# Mutating a nanobody against a salmonid condensin domain

The target is a condensin complex subunit 1 C-terminal domain-containing protein from Salmoninae, possibly a single domain of it.

Target sequence: MYACGAHDLGLNFINELIVRFCHCPKWVGRQAFAFICQAIVEEDCMPMDQFAQHLLPSLLSLSSDPVANVRVLVAKALRQSVMEKAYFKEPGSAYSDELEETVMALQADKDRDSHGISSDA

Starting nanobody: DVQLVESGGGVVQPGGSLRLSCVASGYSSIDSLVGWYRQAPGKEREKVAHIFLLDITLYADSAKGRFTISRDESKNTVYLQMNSLRPEDTAAYYCRAIDFPRKASYWGQGTLVTVSS

Predicted complex (target, then binder):
């Protein structure tokens, strides 16, 4: 966990990330939000309880994005970074069941898109 | 081609100051997370400071209050101003950029900082 003190990213900055990227009308911006979340987790830019509280709900909301390229990167961020953290591996954590369900749905979606033509592209 | 080049390291007495530079080419640092890391002999590489988009800065506890990370976008350069240096700050310092548009990261080759009397 990155020990940056009590004022890591600040709630104003987090809100700007969500507004500018997660809610971007262009899909490349929404895809960038997933990658930003992955970078924050991999670089330990904030404690994982703060990530789970302030960023994870928005990341999970993109798992049902209409654009497949966004959903693929959400799955990548979850599998490769978020779910590798001890905080999220503990059974019964606030988000453990939702994370597992989301990844399973995205895995099925990824397998379909990896074999055929993307409906969103 | 993306390249990060660090400079500004050297030998300084305790209490002294150094300014490290990380000059980037091949990508725009504004859409990235750029950080300084360090590795002392026999230790694992550790995070020192990061600068995020919108110029949000993050510091490790060991750096907070003594080091300042900053960016000059016109030169595509990230700086680490290190003040009140201590012998435990002796390390190789590395710049790393996480390029959000390319979804990739890059390391510089490092610059050596030695703090000794």
């Amino acid at each position: 966990m990155y020990a940056c003190g009590a004022h890591d990213l600040g709630l104003n900055f987090i809100n700007e990330l969500i507004v500018r990227f997660c809610h971007c009308p262009k899909w490349v911006g929404r895809q960038a939000f997933a990658f930003i979340c992955q970078a924050i987790v991999e670089e330990d830019c904030m404690p994982m309880d703060q990530f789970a509280q302030h960023l994870l709900p928005s990341l999970l909301s993109l798992s049902s994005d209409p654009v497949a390229n966004v959903r693929v990167l959400v799955a990548k961020a979850l599998r490769q970074s978020v779910m590798e953290k001890a905080y999220f591996k503990e059974p019964g954590s606030a988000y453990s069941d939702e994370l597992e369900e989301t990844v399973m749905a995205l895995q099925a979606d990824k397998d379909r898109d990896s074999h055929g033509i993307s409906s969103d592209a | 081609d993306v390249q990060l080049v660090e400079s500004g390291g050297g030998v300084v007495q305790p209490g002294g100051s150094l300014r490290l530079s990380c000059v980037a080419s091949g990508y725009s640092s504004i859409d990235s997370l750029v950080g300084w890391y360090r590795q002392a002999p026999g230790k694992e590489r550790e995070k020192v400071a990061h600068i995020f988009l919108l110029d949000i800065t993050l510091y490790a506890d060991s750096a907070k209050g003594r080091f300042t990370i900053s960016r000059d976008e016109s030169k595509n350069t990230v700086y680490l101003q290190m003040n009140s240096l201590r012998p435990e700050d002796t390390a190789a310092y590395y710049c790393r950029a996480i390029d959000f548009p390319r979804k990739a990261s890059y390391w510089g080759q490092g610059t050596l900082v030695t703090v000794s009397s």

Numbering runs sequentially along each chain. All structures and binding effects here are model predictions, and experiments might show otherwise.

The starting binder rests CDR2 residues F52, L53, L54, I56 and L58 on a largely hydrophobic target patch that includes Y2, L9, F13, L17 and C45. In CDR3, I98, F100 and K103 gather around target F35. Binder Y37 hydrogen-bonds to target E43, and binder R96 forms a salt bridge with it. Each mutant is compared with the template, the best design up to that point.

## F52R/L53F/Y59T

With F52R/L53F/Y59T, the binder is predicted to bind far less readily. No reliable pose emerges. Binder F52 and L53 both lie against target F13 in the template, so a charge in this oily patch could be costly, though the mutations are not tested separately.

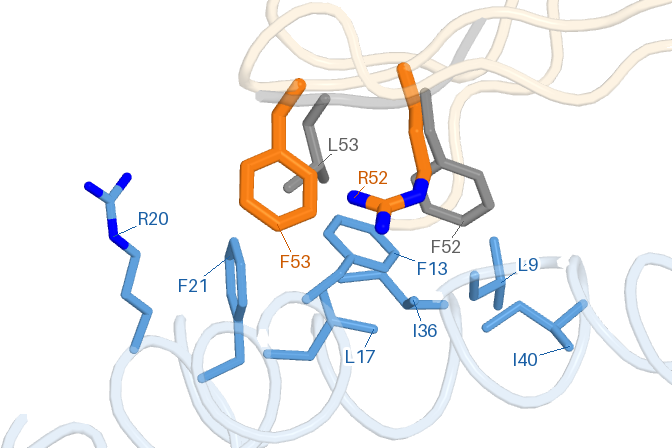
L53F and F52R overlaid on the earlier pose near target F13, L17 and I40, with old side chains gray, new ones orange and target residues blue. The close-ups each come from a single predicted structure, whose polar contacts are dashed; a bond that most other predictions lack is treated as absent in the text.

## I56N/Y59K/F100G

Carrying I56N/Y59K/F100G, the design is probably a much weaker binder, and its placement is uncertain. The mutations remove hydrophobic side chains from target L9 and F13 and from target F35 and I36, plausibly weakening both patches at once.

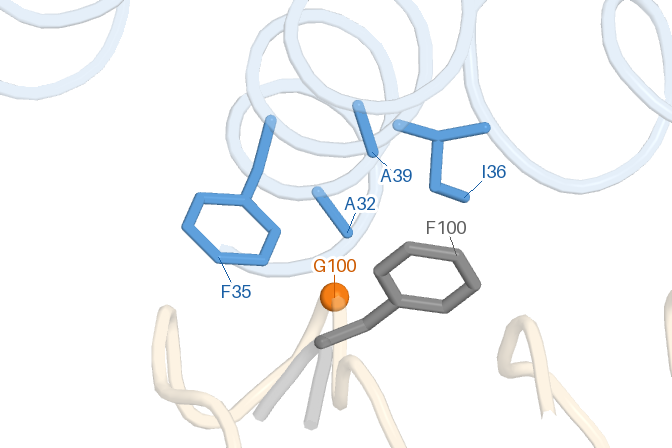
F100G beside target F35, I36 and A39.

## I56P/L58I/K103L

The modelled interaction of I56P/L58I/K103L gains greatly in strength, and this mutant becomes the template. Binder P56 still covers target L9 and F13, I58 adds a backbone hydrogen bond to target Y2, and F52 now reaches L9. Binder L103 gives up lysine's hydrogen bond to target Q31 but stays against Q31, F35 and L73. Leucine may suit that mostly nonpolar site, but the gain belongs to the set.

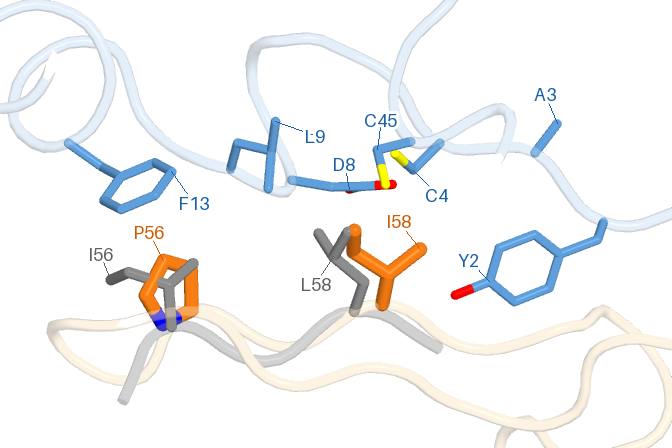
L58I and I56P near target Y2, L9, F13 and C45.

## P56A/T57I/L103N

With P56A/T57I/L103N, predicted binding falls sharply. Binder A56 leaves target L9, N103 retains only target F35, and H50 loses its hydrogen bond to target Y2. Thinner packing on both patches is a likely cause.

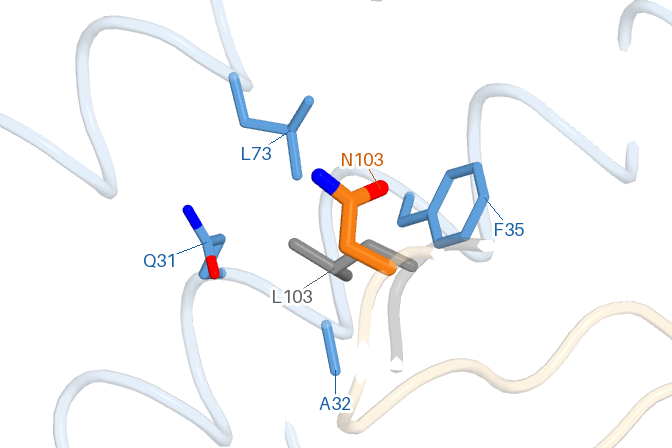
L103N beside target Q31, F35 and L73.

## F100Y/L103M

Carrying F100Y/L103M, the design is expected to bind far more weakly. The model cannot place it with confidence. Binder F100 sits against target F35, I36 and A39, where an added hydroxyl may be unwelcome, but the methionine could also contribute.

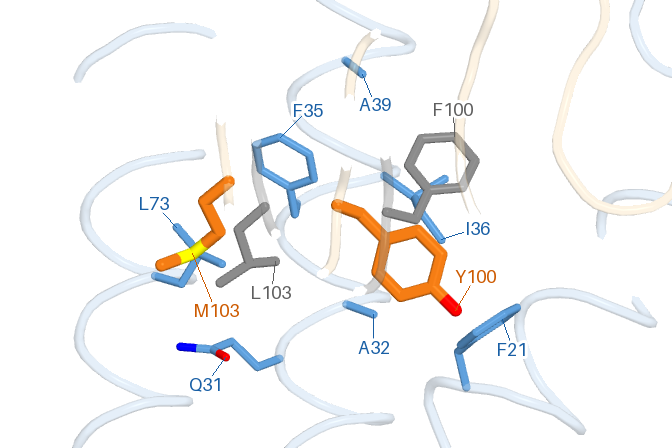
L103M and F100Y among target F35, I36, A39 and L73.

## S29V/D31N/A104E

The computed interaction of S29V/D31N/A104E loses much of the template's strength. These positions hardly meet the target: binder D31 grazes target R20, and A104 grazes target F35. CDR2 contacts with target Y2 and L17 disappear, an indirect effect that the local contacts do not explain.

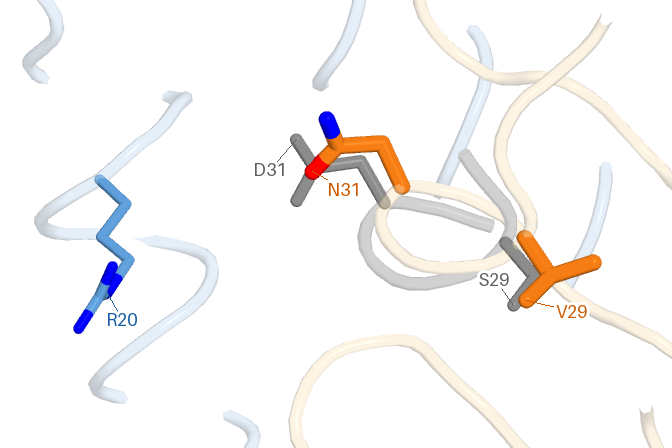
D31N and S29V with target R20.

## I98Y/A104G

With I98Y/A104G, the binder is predicted to bind more readily, and both mutations enter the template. Binder Y98 keeps isoleucine's contacts with target F35 and A39, and extends to a hydrogen bond with target E43. Tyrosine seems suited to this boundary between nonpolar and acidic surface. Binder G104 only brushes F35, and its share is unknown.

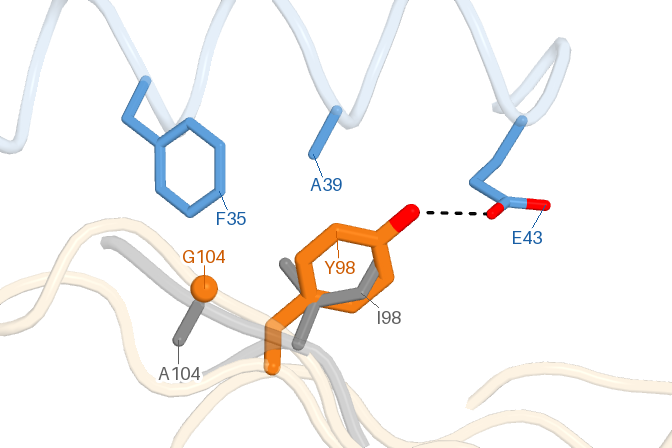
I98Y and A104G near target F35, A39 and E43.

## Y98E

Carrying Y98E, the design is probably a far weaker binder. It has no dependable pose. The mutation removes the ring from target F35 and A39 and would put a negative charge near target E43, where repulsion is likely.

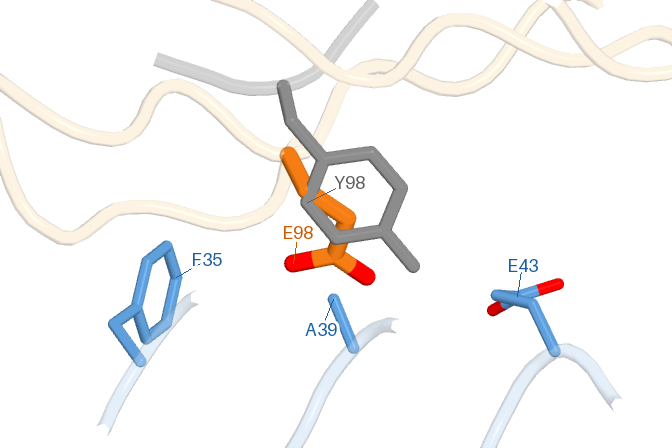
Y98E beside target F35, A39 and E43.

## P56R

The predicted interaction of P56R roughly keeps the template's strength, and proline stays. Binder R56 maintains contact with target L9 and F13 and hydrogen-bonds to the L9 backbone. Its long aliphatic stem may stand in for the proline ring.

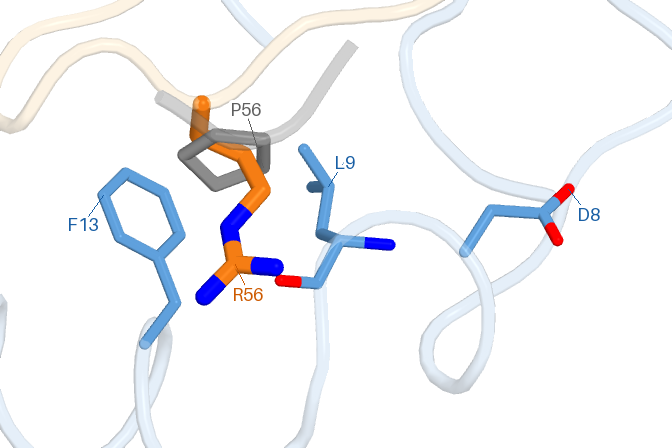
P56R near target D8, L9 and F13.

## V34T/Y98I

With V34T/Y98I, the binder is expected to bind less readily. Binder I98 holds target F35 and A39 but loses E43. Binder position 34 has no stable target contact in either form, so the lost tyrosine is the more visible explanation.

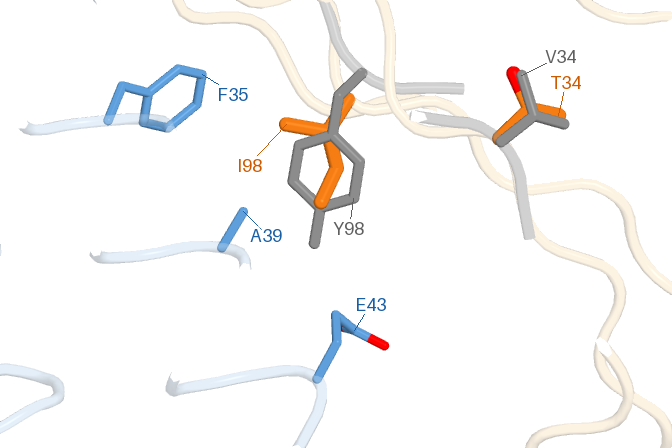
Y98I and V34T with target F35, A39 and E43.

## L54N/T57S/I58T

Carrying L54N/T57S/I58T, the design is probably a weaker binder. Binder L54 had covered target F13 and E16, and I58 target Y2, L9 and C45. Their polar replacements make only glancing contact and the pose moves, suggesting that this face needs nonpolar bulk.

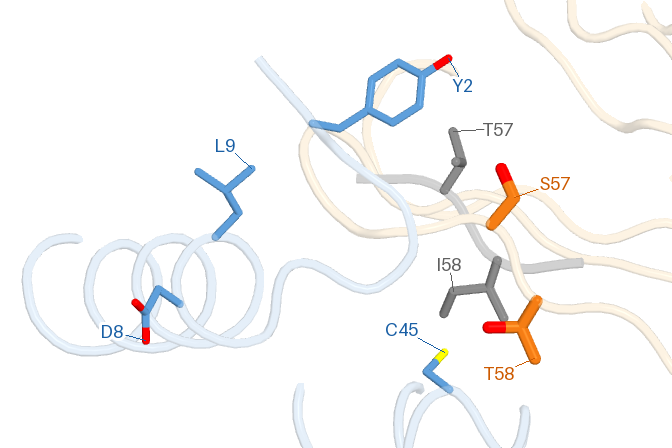
I58T and T57S near target Y2, L9 and C45.

## L53P/Y98I/S105A

The modelled interaction of L53P/Y98I/S105A loses a great deal of strength. Binder P53 nearly lets go of target F13, and I98 touches target E43 without a hydrogen bond. Binder position 105 stays clear of the target. Proline may also distort CDR2 here.

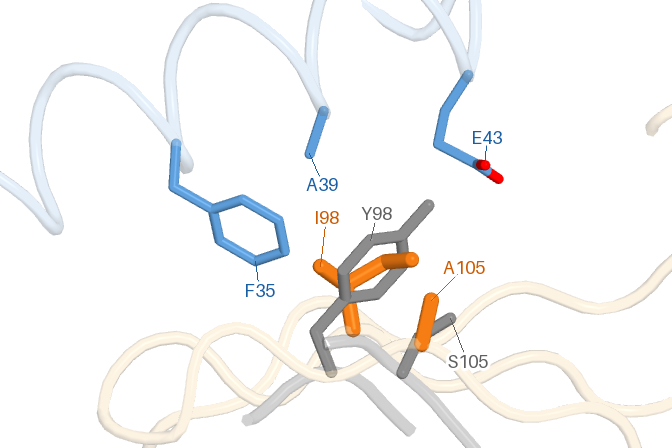
Y98I and S105A with target F35, A39 and E43.

## Y59W

With Y59W, predicted binding drops steeply. Binder Y59 only skims target Y2, whereas tryptophan settles on target D44 and the pose shifts. Binder K47 loses its salt bridge to D44, and H50 its hydrogen bond to target E43. The larger ring appears to gain its contact at the expense of this polar network.

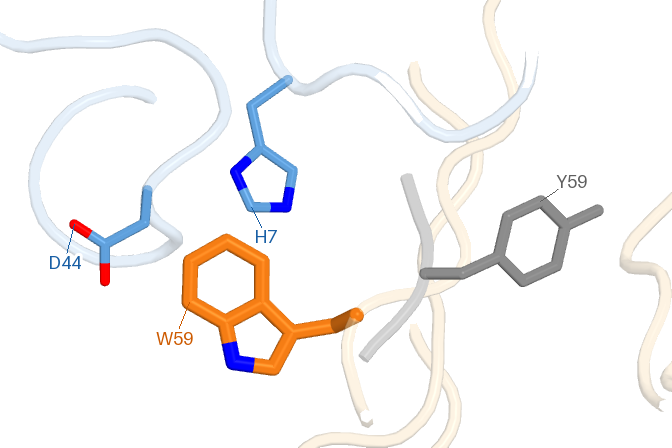
Y59W near target H7 and D44, with the old binder overlaid on the new pose.

## P56G/Y98H/G104F

Carrying P56G/Y98H/G104F, the design is expected to be a much weaker binder. Binder G56 loses target L9 and F13. Binder H98 still hydrogen-bonds to target E43 but leaves F35, which F104 merely brushes. The hydrogen bond evidently cannot offset the other changes.

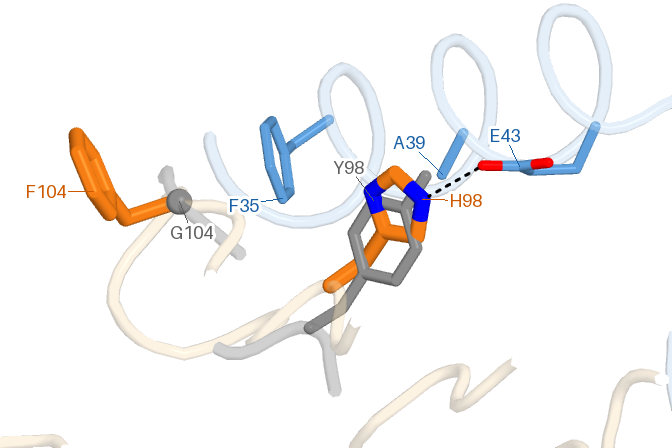
Y98H and G104F near target F35, A39 and E43.

## H50Q/P56M/F100Y

The computed interaction of H50Q/P56M/F100Y loses strength against the template. Binder Q50 keeps the bond to target E43 but loses Y2, M56 leaves target L9, and Y100 trades target I36 for A32. The pose shifts too, so no single mutation can be blamed.

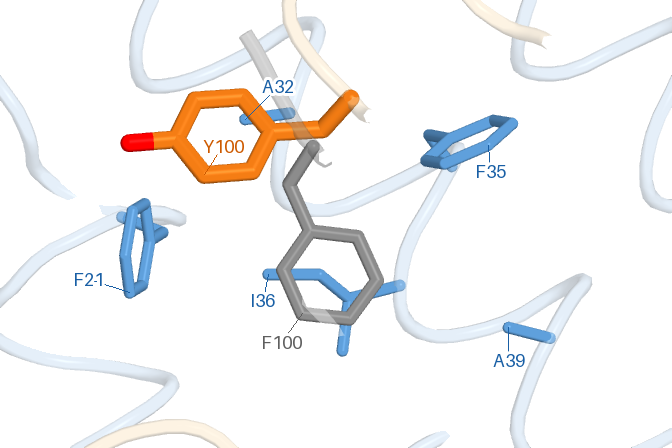
F100Y among target A32, F35 and I36.

## Y98V

With Y98V, the binder is predicted to bind far less readily. Valine reaches target F35 but neither A39 nor E43, and binder F100 loses F35. This single mutation suggests that tyrosine both spans the site and supports its neighbour.

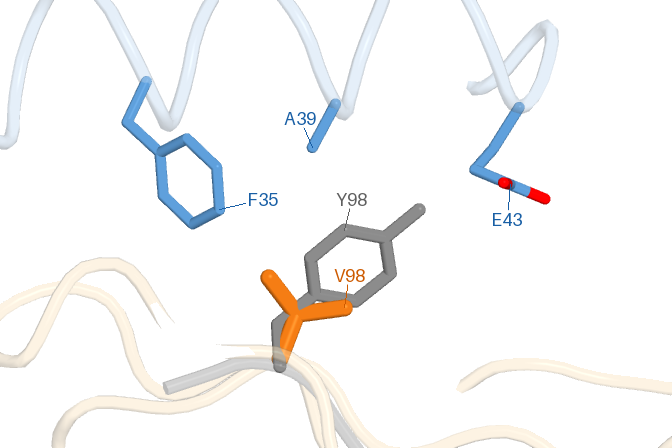
Y98V beside target F35, A39 and E43.

## F52L/P56Q

Carrying F52L/P56Q, the design is probably a weaker binder. Binder L52 keeps target F13 and C45 but loses L9 and I40, while Q56 still lies on L9 and F13. Either the smaller leucine or the polar amide could be responsible.

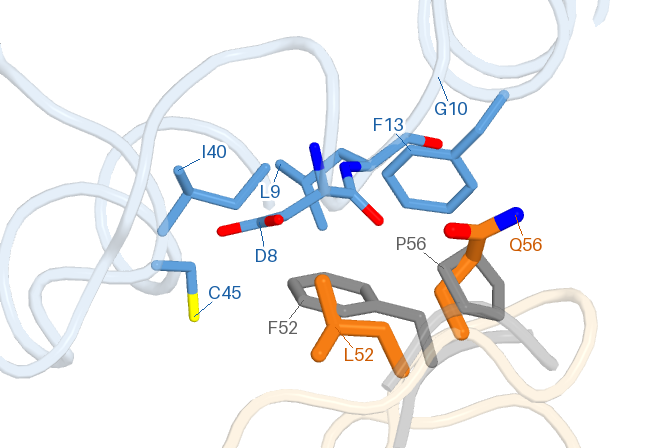
F52L and P56Q near target L9, F13, I40 and C45.

## F52L

The predicted interaction of F52L alone gains strength, and this mutant becomes the template. Binder L52 gives up target I40 but holds L9, F13 and C45. Elsewhere, binder Y98 adds a hydrogen bond to target E42, while L103 leaves target L73. Leucine may let the binder seat better, and the result implicates P56Q in the previous loss.

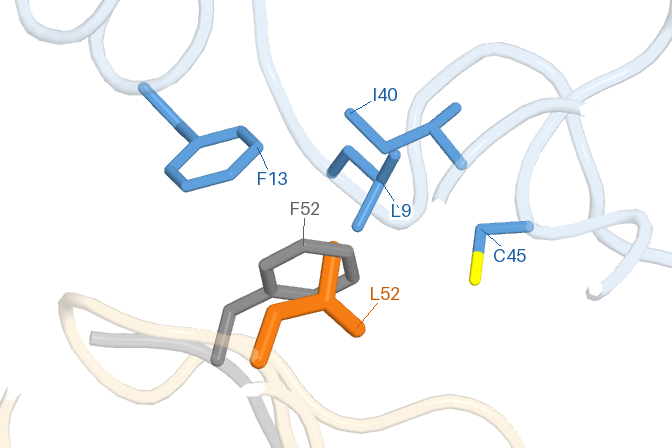
F52L among target L9, F13, I40 and C45.

## L52K/R96A

With L52K/R96A, the binder is expected to bind far less readily. No trustworthy pose remains. Lysine would bring a charge to target L9, F13 and C45, and alanine removes the salt bridge to target E43. Either could be damaging.

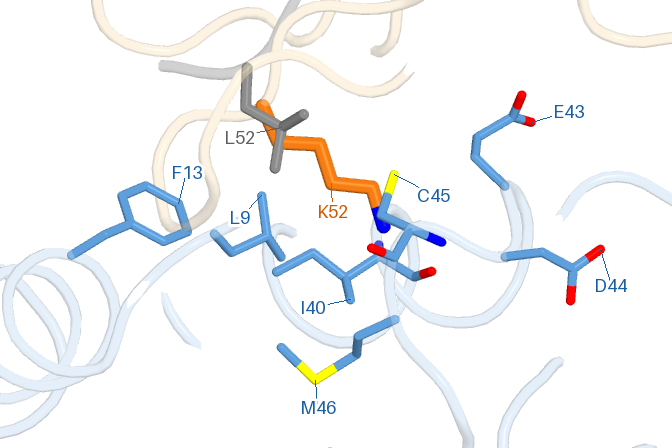
L52K overlaid on the earlier pose near target L9, F13 and C45.

## What the predictions favor

The best design is F52L/I56P/L58I/I98Y/K103L/A104G. It has a confidently modelled interface and is predicted to bind far better than the start.

Final sequence: DVQLVESGGGVVQPGGSLRLSCVASGYSSIDSLVGWYRQAPGKEREKVAHILLLDPTIYADSAKGRFTISRDESKNTVYLQMNSLRPEDTAAYYCRAYDFPRLGSYWGQGTLVTVSS

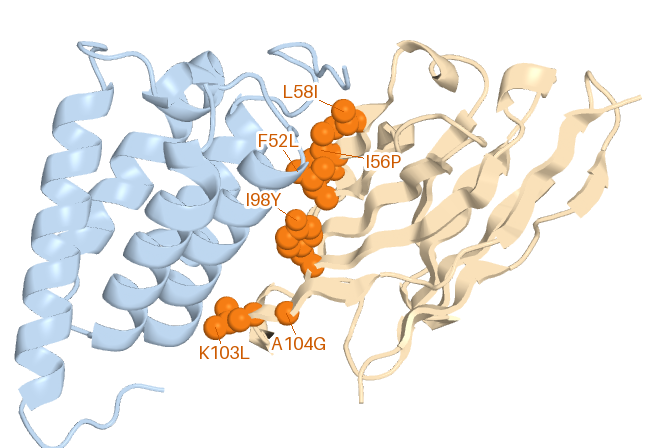
The final complex, with the target pale blue, the binder pale orange and side chains that differ from the start as orange spheres.

On the target patch around Y2, L9, F13 and C45, the predictions favor leucine at binder positions 52, 53 and 54 and isoleucine at 58. Binder position 56 takes proline or arginine, both of which cover L9 and F13, although glutamine shows that contact alone is not enough.

Around target F35, they favor binder F100, L103 and especially Y98, which spans from the nonpolar surface to target E42 and E43. The acidic E43 and D44 are met by hydrogen-bond donors and positive charges: binder Y37, K47, H50 and R96.

The clearest things to avoid are glutamate or valine at binder position 98 and tryptophan at 59. Charge at 52, small polar residues at 54 and 58, tyrosine at 100 and loss of R96 also accompany weaker predicted binding, though only in combination with other mutations.